The surface that the binder covers on this target is mostly strand, with a few loop residues at its edges. It mixes greasy and aromatic side chains with charged ones, so a binder has to satisfy both kinds of chemistry. The target is a DUF3024 domain-containing protein from Vibrio, and the binder is a nanobody, a single antibody domain that reaches its target mainly through three loops, CDR1, CDR2 and CDR3. No laboratory measurements are used here: the structures and the effects on binding are all computational predictions.

Target sequence: MGLVSLLQKQIESRARAICEQRNRSLPAELGKATYEVTDNGVLFIKQHFLLDSTHCDYMLPVAKVQWDDERSAWLLSMPDESKEERWLPYPYLAQSHDLTAIMREVDKDPKSVFWDD

Starting nanobody sequence: QVQLVESGGGLVQAGGSLRLSCAASGRTFSNYWMGWFRQAQGKEREFVATISPSGSLIYYTNSVKGRFTISRDDATNTVYLQMNSLKPEDTAIYYCAAGPLFIFKPDELAKRMDYWGQGTQVTVSS

Modelled complex:
């Protein structure tokens, strides 16, 4: 199921703010934060640049936030480092009705799981 | 049945242009990363370009940056590769591919694509 248009714009605005703040605060050699808005949430991404390149040479998933109709909750997932393209529930806040709590967890990354910095 | 079908290849003089199309059928790919790869005679297949589901994230291999443009039209389920300023070293079979993958490292990207087209030949003469 898709999200209503206003909510999707709110999610994008929050994701953009998180990524812009990180990019202003951290050196570019640690990677550049960005995002991809989806039908039911947002995917956070980290872009990496090699020494001899003036553009992104690779990118890795950071976090996935998605609405689950069945649970009536936001799900927060982290990448499975051992199995590429697999997502695991984030064990310290796997779901919440509160989108702000989910986005703050991604932003603050208190367990150093998402951004690896 | 799911298919990706490339078209638009052919013979062209150096400095010329071609536009490749990849028509998808059997499902929509609006939530997929779409990409172009190429394989020259006797060489490994290499990454050319990829575009995110929303179209907002686009990546090119260095040798085509500034000359090639990837785009997508989800209403027609089609991906394009506009190739300008073509060089003889661009000669290859060009493949369209689709995957849900998010990890982007050029030399690993092909392994993460779930669907592949049959390829279209591009030949650039001097």

Residues are numbered sequentially along each chain, not by an antibody scheme. On the target, the strands supply Thr34, Tyr35, Glu36, Leu43, Ile45, Gln47, Asp57, Tyr58, Met59, Leu60, Pro61, Pro79 and Trp87, while loops supply Asp39, His55, Cys56, Asp80 and Arg86. The starting nanobody is the first working design. A candidate replaces it only if it is predicted to bind better, and each new candidate is built on the working design of that moment.

The first candidate carries Pro53Lys in CDR2, exchanging a stiff, uncharged residue for a long, positively charged one. What does this do to predicted binding?

Result: Pro53Lys is predicted to be harmful, and the working design stays as it is. Neither the proline nor the lysine can be placed reliably against the target, so no contact explains the loss. One possible inference is that the loop benefits from proline's stiffness, which lysine lacks.

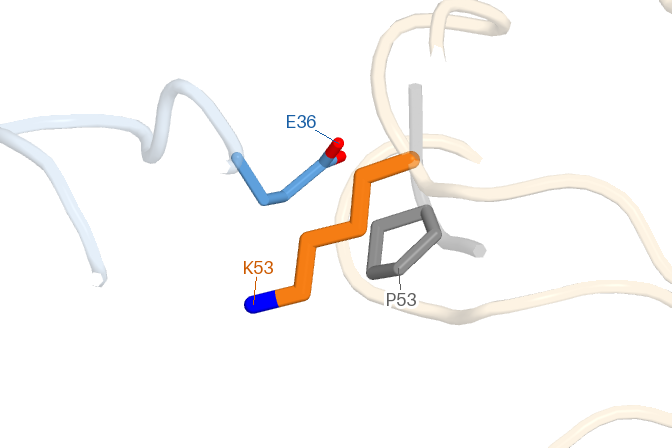
Pro53Lys on the binder, with the old side chain in gray, the new one in orange and the target's Glu36 in blue. These views use one predicted model apiece and draw its polar contacts as dashes; the text goes by what most predictions agree on, which may be fewer bonds.

Three CDR2 mutations come together in the next candidate: Ser52Lys/Leu57Arg/Tyr59Met. Two add positive charge, and the third swaps an aromatic ring for a flexible, greasy chain. Is the set helpful, harmless or harmful?

Result: Predicted affinity decreases with Ser52Lys/Leu57Arg/Tyr59Met, so none of the three is kept. The model still gives no dependable view of these positions, before or after. Giving up a greasy side chain at 57 may contribute, but the mutations arrive together and the blame cannot be divided.

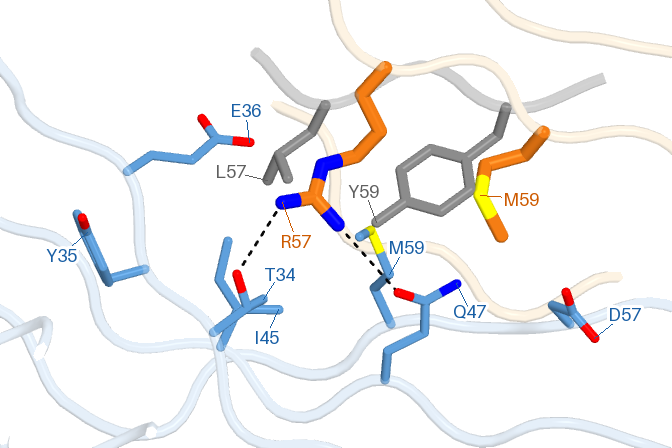
Leu57Arg and Tyr59Met on the binder, near target residues including Thr34, Glu36, Asp57 and Met59.

Consider Trp33Tyr/Pro53Arg/Phe104Ile, with one mutation in each of the three loops. A large aromatic becomes a smaller one, a proline becomes a charged chain, and a ring in CDR3 becomes a branched aliphatic. How does this candidate fare?

Result: Trp33Tyr/Pro53Arg/Phe104Ile is predicted to bind worse, and the working design is unchanged. The contacts at all three positions remain unresolved. A plausible inference is that the loss of aromatic surface at 33 and 104 hurts, though the candidate does not separate those mutations from Pro53Arg.

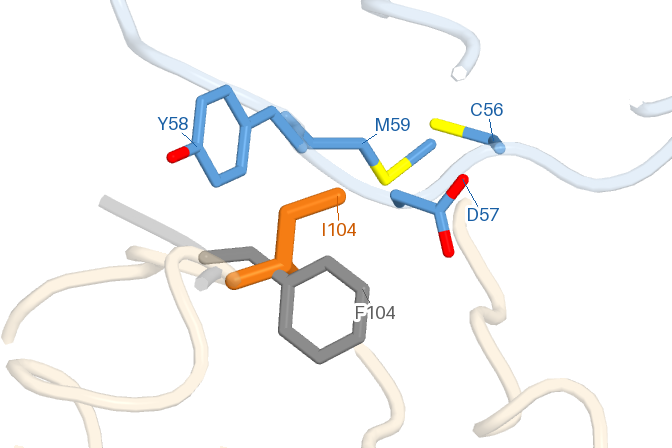
Phe104Ile on the binder, with the target's Cys56, Asp57, Tyr58 and Met59.

Phe102Leu is a single mutation in CDR3 that replaces an aromatic ring with a smaller side chain that is still greasy. Which way does the prediction move?

Result: Phe102Leu is predicted to be harmless, with binding about the same as before. Since it brings no gain, phenylalanine stays in the working design. The contacts cannot be read with confidence, but the two side chains share a water-avoiding character, which may be why the exchange is tolerated.

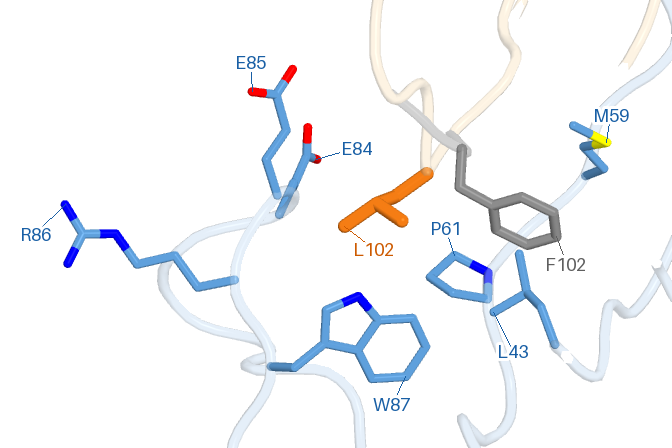
Phe102Leu on the binder, with target residues including Met59, Pro61, Arg86 and Trp87.

The next candidate combines Leu57Ser in CDR2 with Phe102Ala and Phe104Val in CDR3. Each mutation leaves a smaller side chain, and the serine is also polar. What is the combined effect?

Result: The predicted effect of Leu57Ser/Phe102Ala/Phe104Val is negative, and the working design carries on without them. No reliable contacts are available to compare. The shared feature is a loss of greasy bulk, a reasonable but unproven explanation that cannot be pinned on any one position.

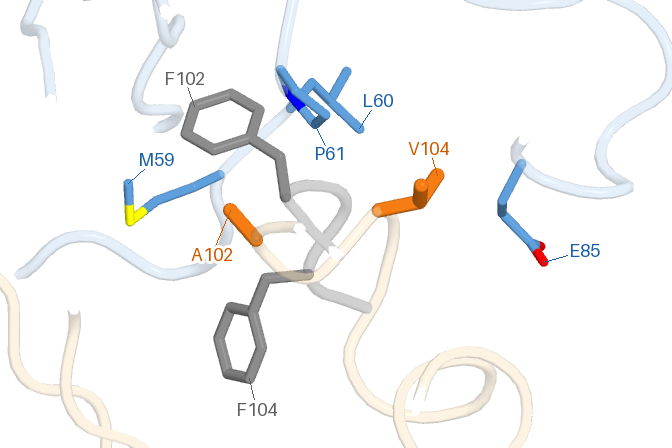
Phe102Ala and Phe104Val, with the old binder laid onto the new pose, beside the target's Met59, Leu60, Pro61 and Glu85.

Near the end of CDR3, Arg112Gln replaces a positively charged side chain with a neutral, polar one. Does losing that charge help or harm?

Result: Arg112Gln is predicted to be helpful, and it enters the working design. The arginine has no dependable placement, whereas the backbone of Gln112 is modelled in a hydrogen bond to the target's Arg86. Removing a positive charge close to another positive charge plausibly eases repulsion.

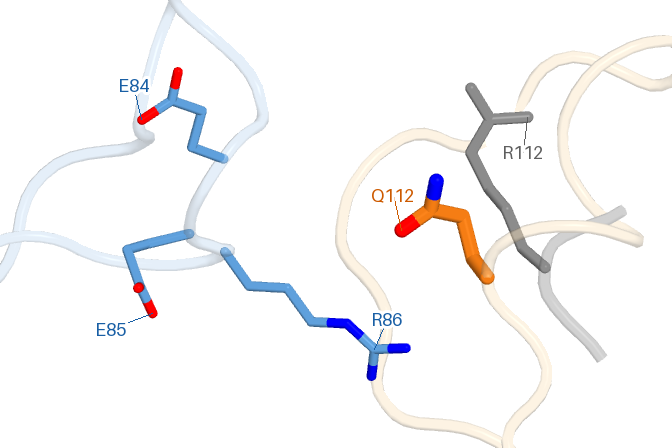
Arg112Gln on the binder, with the target's Glu84, Glu85 and Arg86.

Now Ser52Ala is tried in CDR2. It removes a small hydroxyl group and changes little else. Does that group matter?

Result: Predicted affinity decreases with Ser52Ala, and serine is retained. In the working design, Ser52 makes a hydrogen bond to the target's Glu36; alanine still rests against Glu36 but cannot form that bond through its side chain. The lost polar interaction is the likely reason.

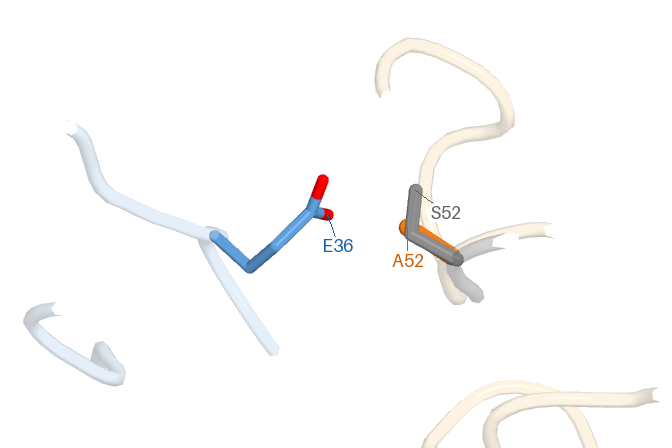
Ser52Ala on the binder, with the target's Glu36.

Pro100Ser/Phe104Trp/Gln112Thr changes three places in CDR3: a proline becomes a small polar residue, one aromatic becomes a larger one, and glutamine becomes the shorter threonine. Is the package better than the working design?

Result: Pro100Ser/Phe104Trp/Gln112Thr is predicted to bind worse, and all three mutations are dropped. Trp104 keeps the contacts of Phe104, against the target's Tyr58 and Met59, along with a backbone-to-backbone hydrogen bond to Met59. Elsewhere, Pro100 gives up its packing against Arg86, and position 112 loses its backbone hydrogen bond to the same residue. Neighboring Leu101 also leaves Leu43 and Ile45 for Trp87. Weaker contact with Arg86 may explain the drop, but no single mutation can be blamed.

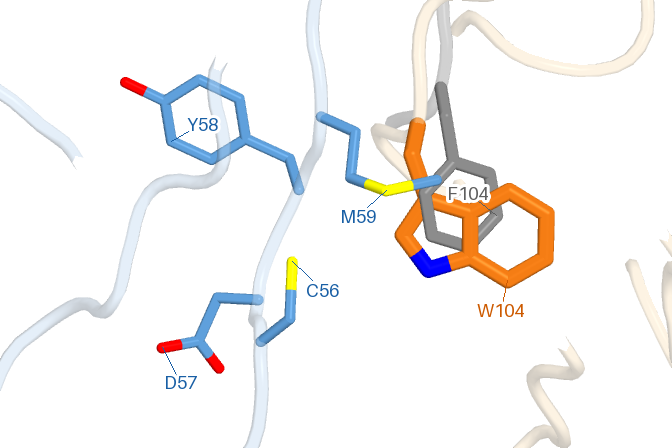
Phe104Trp on the binder, with the target's Cys56, Asp57, Tyr58 and Met59.

Ser54Tyr puts a large aromatic side chain where CDR2 has a small polar one. Is there room for it?

Result: Ser54Tyr is predicted to be harmful, so Ser54 remains. The serine bonds to the target's Glu36 twice over, through its backbone and through its side chain. With tyrosine, the model no longer places the residue reliably. The added bulk probably disturbs a close fit.

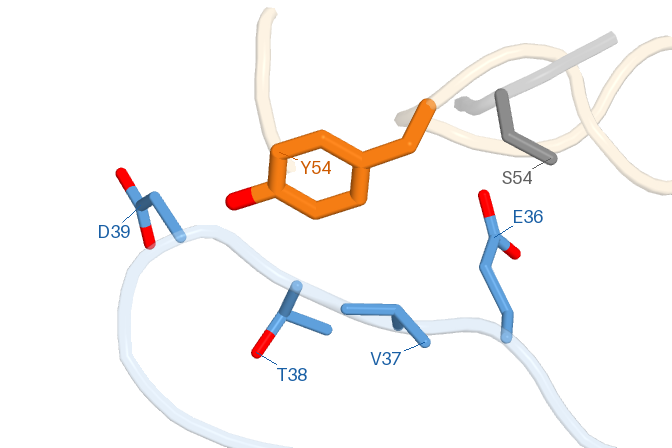
Ser54Tyr on the binder, with the target's Glu36, Val37, Thr38 and Asp39.

The next candidate joins Ser56Arg in CDR2 to Pro100Ser and Leu101Pro in CDR3. It adds a long, charged side chain in one loop and rearranges two neighbors in the other. How large is the effect, and in which direction?

Result: Ser56Arg/Pro100Ser/Leu101Pro is predicted to bind far better, and all three mutations join the working design. The whole pose shifts. Ser56 had a hydrogen bond to the target's Glu36, while Arg56 lies against Tyr35. Positions 100 and 101 let go of Arg86 and of Leu43 and Ile45, respectively. In exchange, the binder's Leu57 reaches Thr34, Tyr59 reaches Tyr58 and Phe102 reaches Trp87, although Phe104 leaves Tyr58 and Asp114 loses a salt bridge with Arg86. The new greasy and aromatic contacts may outweigh the losses, but the share owed to each mutation is unknown.

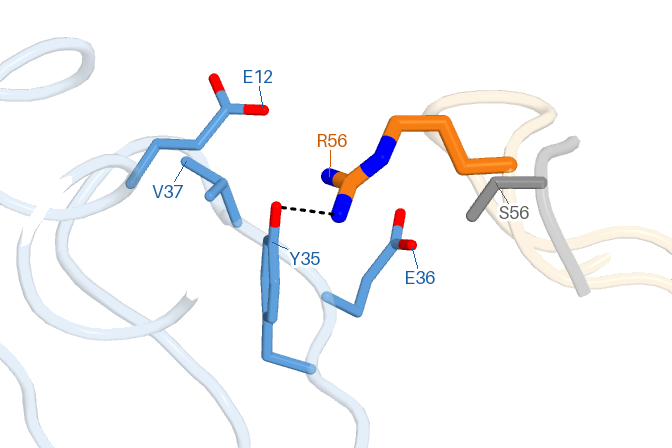
Ser56Arg on the binder, with the target's Glu12, Tyr35, Glu36 and Val37.

Position 53 returns with Pro53Leu, which swaps proline for a greasy but more flexible residue. Does the prediction favor it?

Result: The predicted effect of Pro53Leu is negative, and proline is kept. The contacts alone do not explain this: proline touches the target's Glu36, and leucine touches Glu36 and Thr38 while adding a backbone hydrogen bond to Glu36. A cost in loop stiffness is possible, though not visible in the contacts.

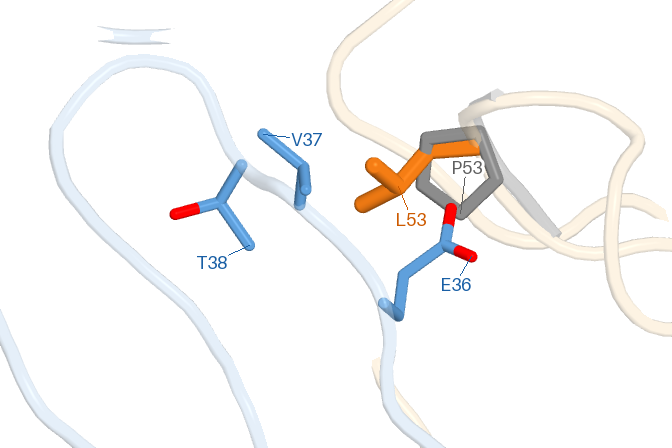
Pro53Leu on the binder, with the target's Glu36, Val37 and Thr38.

Arg56Ser/Leu57Ile/Gln112Thr restores the original serine at 56, exchanges one greasy residue for another at 57, and shortens the polar side chain at 112. What happens to predicted binding?

Result: Predicted affinity decreases greatly with Arg56Ser/Leu57Ile/Gln112Thr, and the working design does not change. Arg56 gives up its packing on the target's Tyr35, and Ser56 bonds to Glu36 instead. Ile57 keeps Thr34 and adds Met59, while position 112 has no steady contact either way. Tyr59 trades its packing on Tyr58 for a hydrogen bond to the backbone of Cys56. Losing the long Arg56 side chain is a likely factor, but not an isolated one.

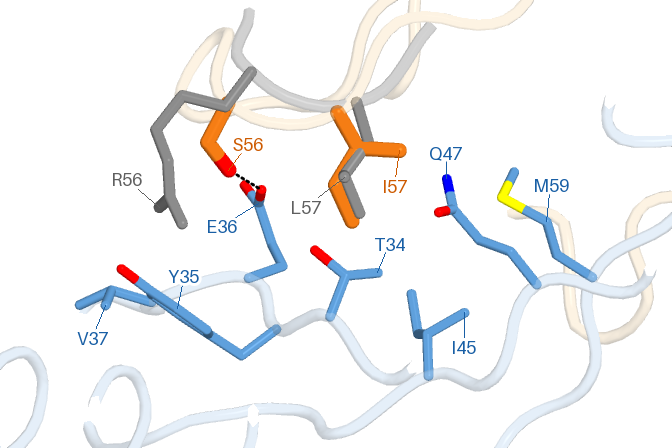
Arg56Ser and Leu57Ile on the binder, near target residues including Thr34, Tyr35, Glu36 and Met59.

In Ser54Ile/Tyr59Gln/Phe102Asn, a small polar residue turns greasy, while two aromatics turn polar. Can the interface absorb these reversals?

Result: Ser54Ile/Tyr59Gln/Phe102Asn is predicted to be severely harmful, and nothing is carried forward. Before the change, Ser54 bonds to the target's Glu36, Tyr59 lies along Cys56, Asp57, Tyr58 and Met59 with a hydrogen bond to the backbone of Asp57, and Phe102 sits among Pro61, Pro79, Arg86 and Trp87. Afterward, none of the three has a trustworthy placement. The mismatch in polarity is a plausible cause, shared among them in unknown proportions.

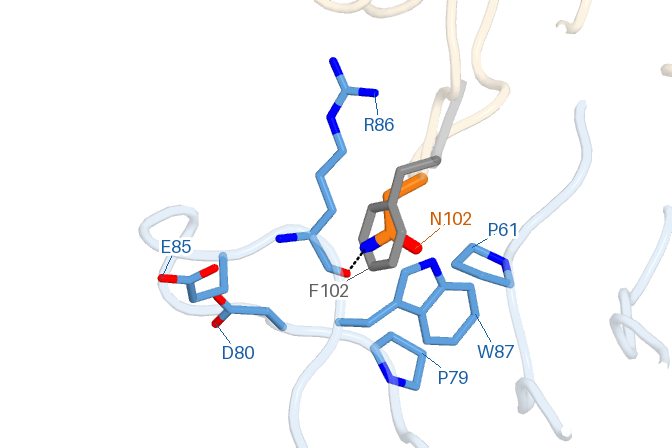
Phe102Asn on the binder, with target residues including Pro61, Pro79, Arg86 and Trp87.

Arg56Ser and Gln112Thr appear again, this time with Asp107Ala, which removes a negative charge from CDR3. Does this different partner change the outcome?

Result: Arg56Ser/Asp107Ala/Gln112Thr is predicted to bind far worse, leaving the working design in place. Positions 107 and 112 have no steady contact before or after. Arg56, however, gives up Tyr35 for a hydrogen bond from Ser56 to Glu36, Ser52 stops packing on Glu36, and Tyr59 loses its contacts with Tyr58 and the Asp57 backbone while bonding to Gln47. The shorter side chain at 56 is again the likeliest factor, though Gln112Thr accompanies it both times.

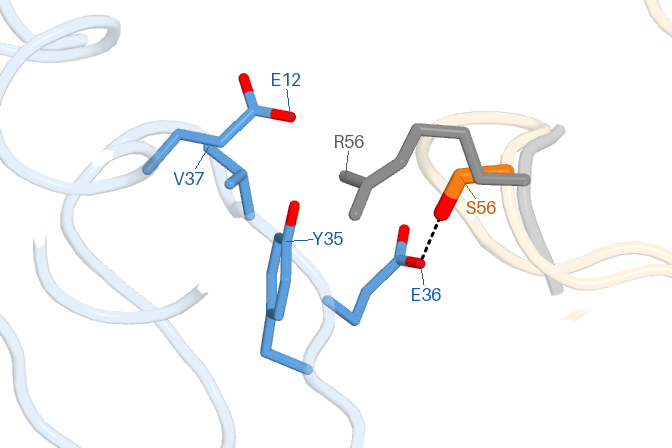
Arg56Ser on the binder, with the target's Glu12, Tyr35, Glu36 and Val37.

Pro53His/Phe102Lys/Lys105Met spans CDR2 and CDR3. Proline gives way to a polar ring, an aromatic to a positive charge, and a positive charge to a greasy chain. What does the model expect?

Result: A large loss is expected: Pro53His/Phe102Lys/Lys105Met is predicted to bind far worse and is set aside. The working design has Pro53 on the target's Glu36, Phe102 among Pro61, Pro79, Arg86 and Trp87, and Lys105 on Tyr58. None of the replacements settles into a reliable position. Putting a charged lysine in the greasy surroundings of Phe102, beside the positive Arg86, is a likely problem, but the other two mutations may share the blame.

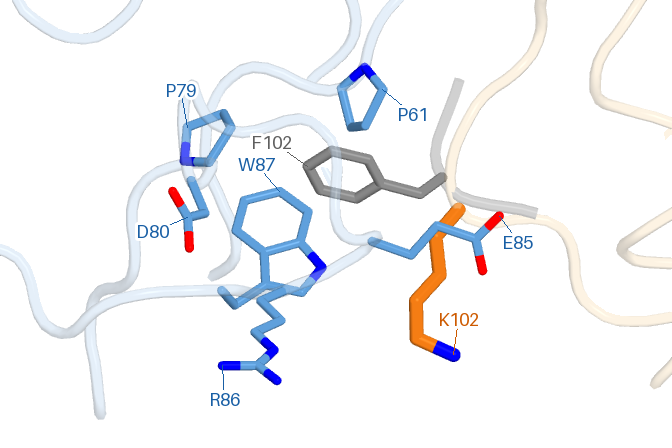
Phe102Lys on the binder, with target residues including Pro61, Pro79, Arg86 and Trp87.

Phe104Trp now stands alone, enlarging one aromatic side chain in CDR3. Is the extra size useful in the current working design?

Result: Phe104Trp is predicted to be helpful, and tryptophan joins the working design. Phe104 packs on the target's Met59; Trp104 covers Leu43, Ile45, Met59 and Pro61, and the backbone hydrogen bond to Met59 survives. A larger aromatic surface over greasy residues is the natural inference.

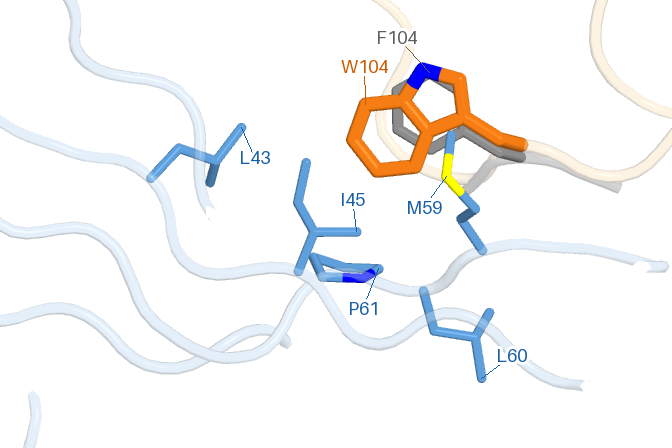
Phe104Trp on the binder, with the target's Leu43, Ile45, Met59, Leu60 and Pro61.

Ile58Thr/Tyr59Leu/Ala110Glu makes one CDR2 residue more polar, replaces its aromatic neighbor with a smaller greasy one, and adds a negative charge in CDR3. Where does the prediction go?

Result: Predicted affinity increases with Ile58Thr/Tyr59Leu/Ala110Glu, and all three are adopted. Thr58 makes only marginal contact with the target's Met59, and position 110 has no steady contact before or after. Leu59 packs on Cys56, Asp57 and Tyr58 but lacks the hydrogen bond that Tyr59 made to the Asp57 backbone. Nearby, the binder's Lys65 gains a salt bridge with Asp57, and the backbone of Ser100 gains a hydrogen bond to Arg86; Phe102 and Ile103 lose some contacts with Leu60 and Glu81. The new pairing of opposite charges may help, but the gain cannot be assigned to one mutation.

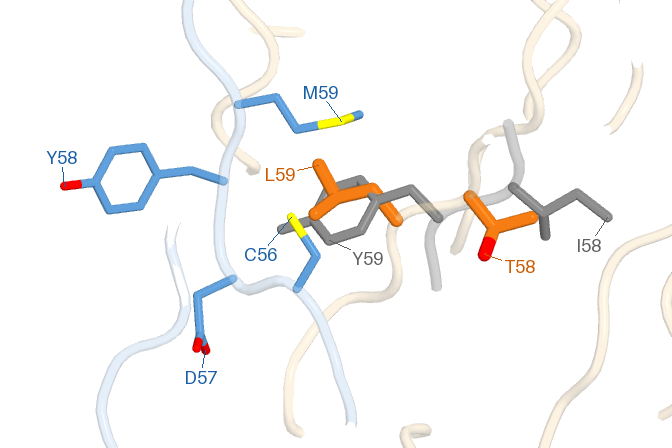
Ile58Thr and Tyr59Leu on the binder, with the target's Cys56, Asp57, Tyr58 and Met59.

This last working design is the best overall, predicted to bind far better than the starting nanobody, and its interface is modelled with confidence.

Final nanobody sequence: QVQLVESGGGLVQAGGSLRLSCAASGRTFSNYWMGWFRQAQGKEREFVATISPSGRLTLYTNSVKGRFTISRDDATNTVYLQMNSLKPEDTAIYYCAAGSPFIWKPDELEKQMDYWGQGTQVTVSS

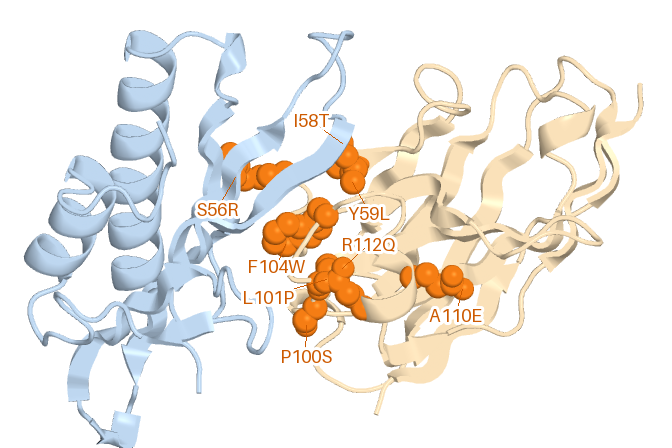
The whole final complex, with the target in pale blue, the binder in pale orange, and the side chains that differ from the start as orange spheres.

What this target wants, as far as the predictions show, is a polar CDR2 tip beside a greasy, aromatic CDR3. At the tip, Ser52 and Ser54 bond to the target's Glu36. The predictions favor small, polar side chains there: alanine at 52 and tyrosine at 54 are each unfavorable alone. Pro53 is best left in place, since lysine and leucine fail singly, and arginine and histidine fail in combinations.

At 56, a long arginine that reaches Tyr35 is favored over serine, although every comparison includes other mutations. Leucine suits 57, beside Thr34, and also 59, beside Cys56, Asp57 and Tyr58, but neither preference is isolated. Lys65, never varied, pairs its charge with Asp57.

In CDR3, a large aromatic at 104 is the clearest lesson: tryptophan improves on phenylalanine when tested alone, covering Leu43, Ile45, Met59, Leu60 and Pro61. Trp33 adds aromatic cover over Ile45 and Met59. Position 102 needs a greasy side chain against Pro61, Pro79 and Trp87; leucine is tolerated in the starting design, while alanine, asparagine and lysine appear only in losing combinations. At 112, near Arg86, neutral glutamine is favored over arginine, and threonine has no success in combinations.

The predictions therefore advise against bulk at 54, polar or charged replacements at 102, and extra positive charge beside Arg86. The roles of 58, 100, 101 and 110 remain open, because their mutations were never tested alone.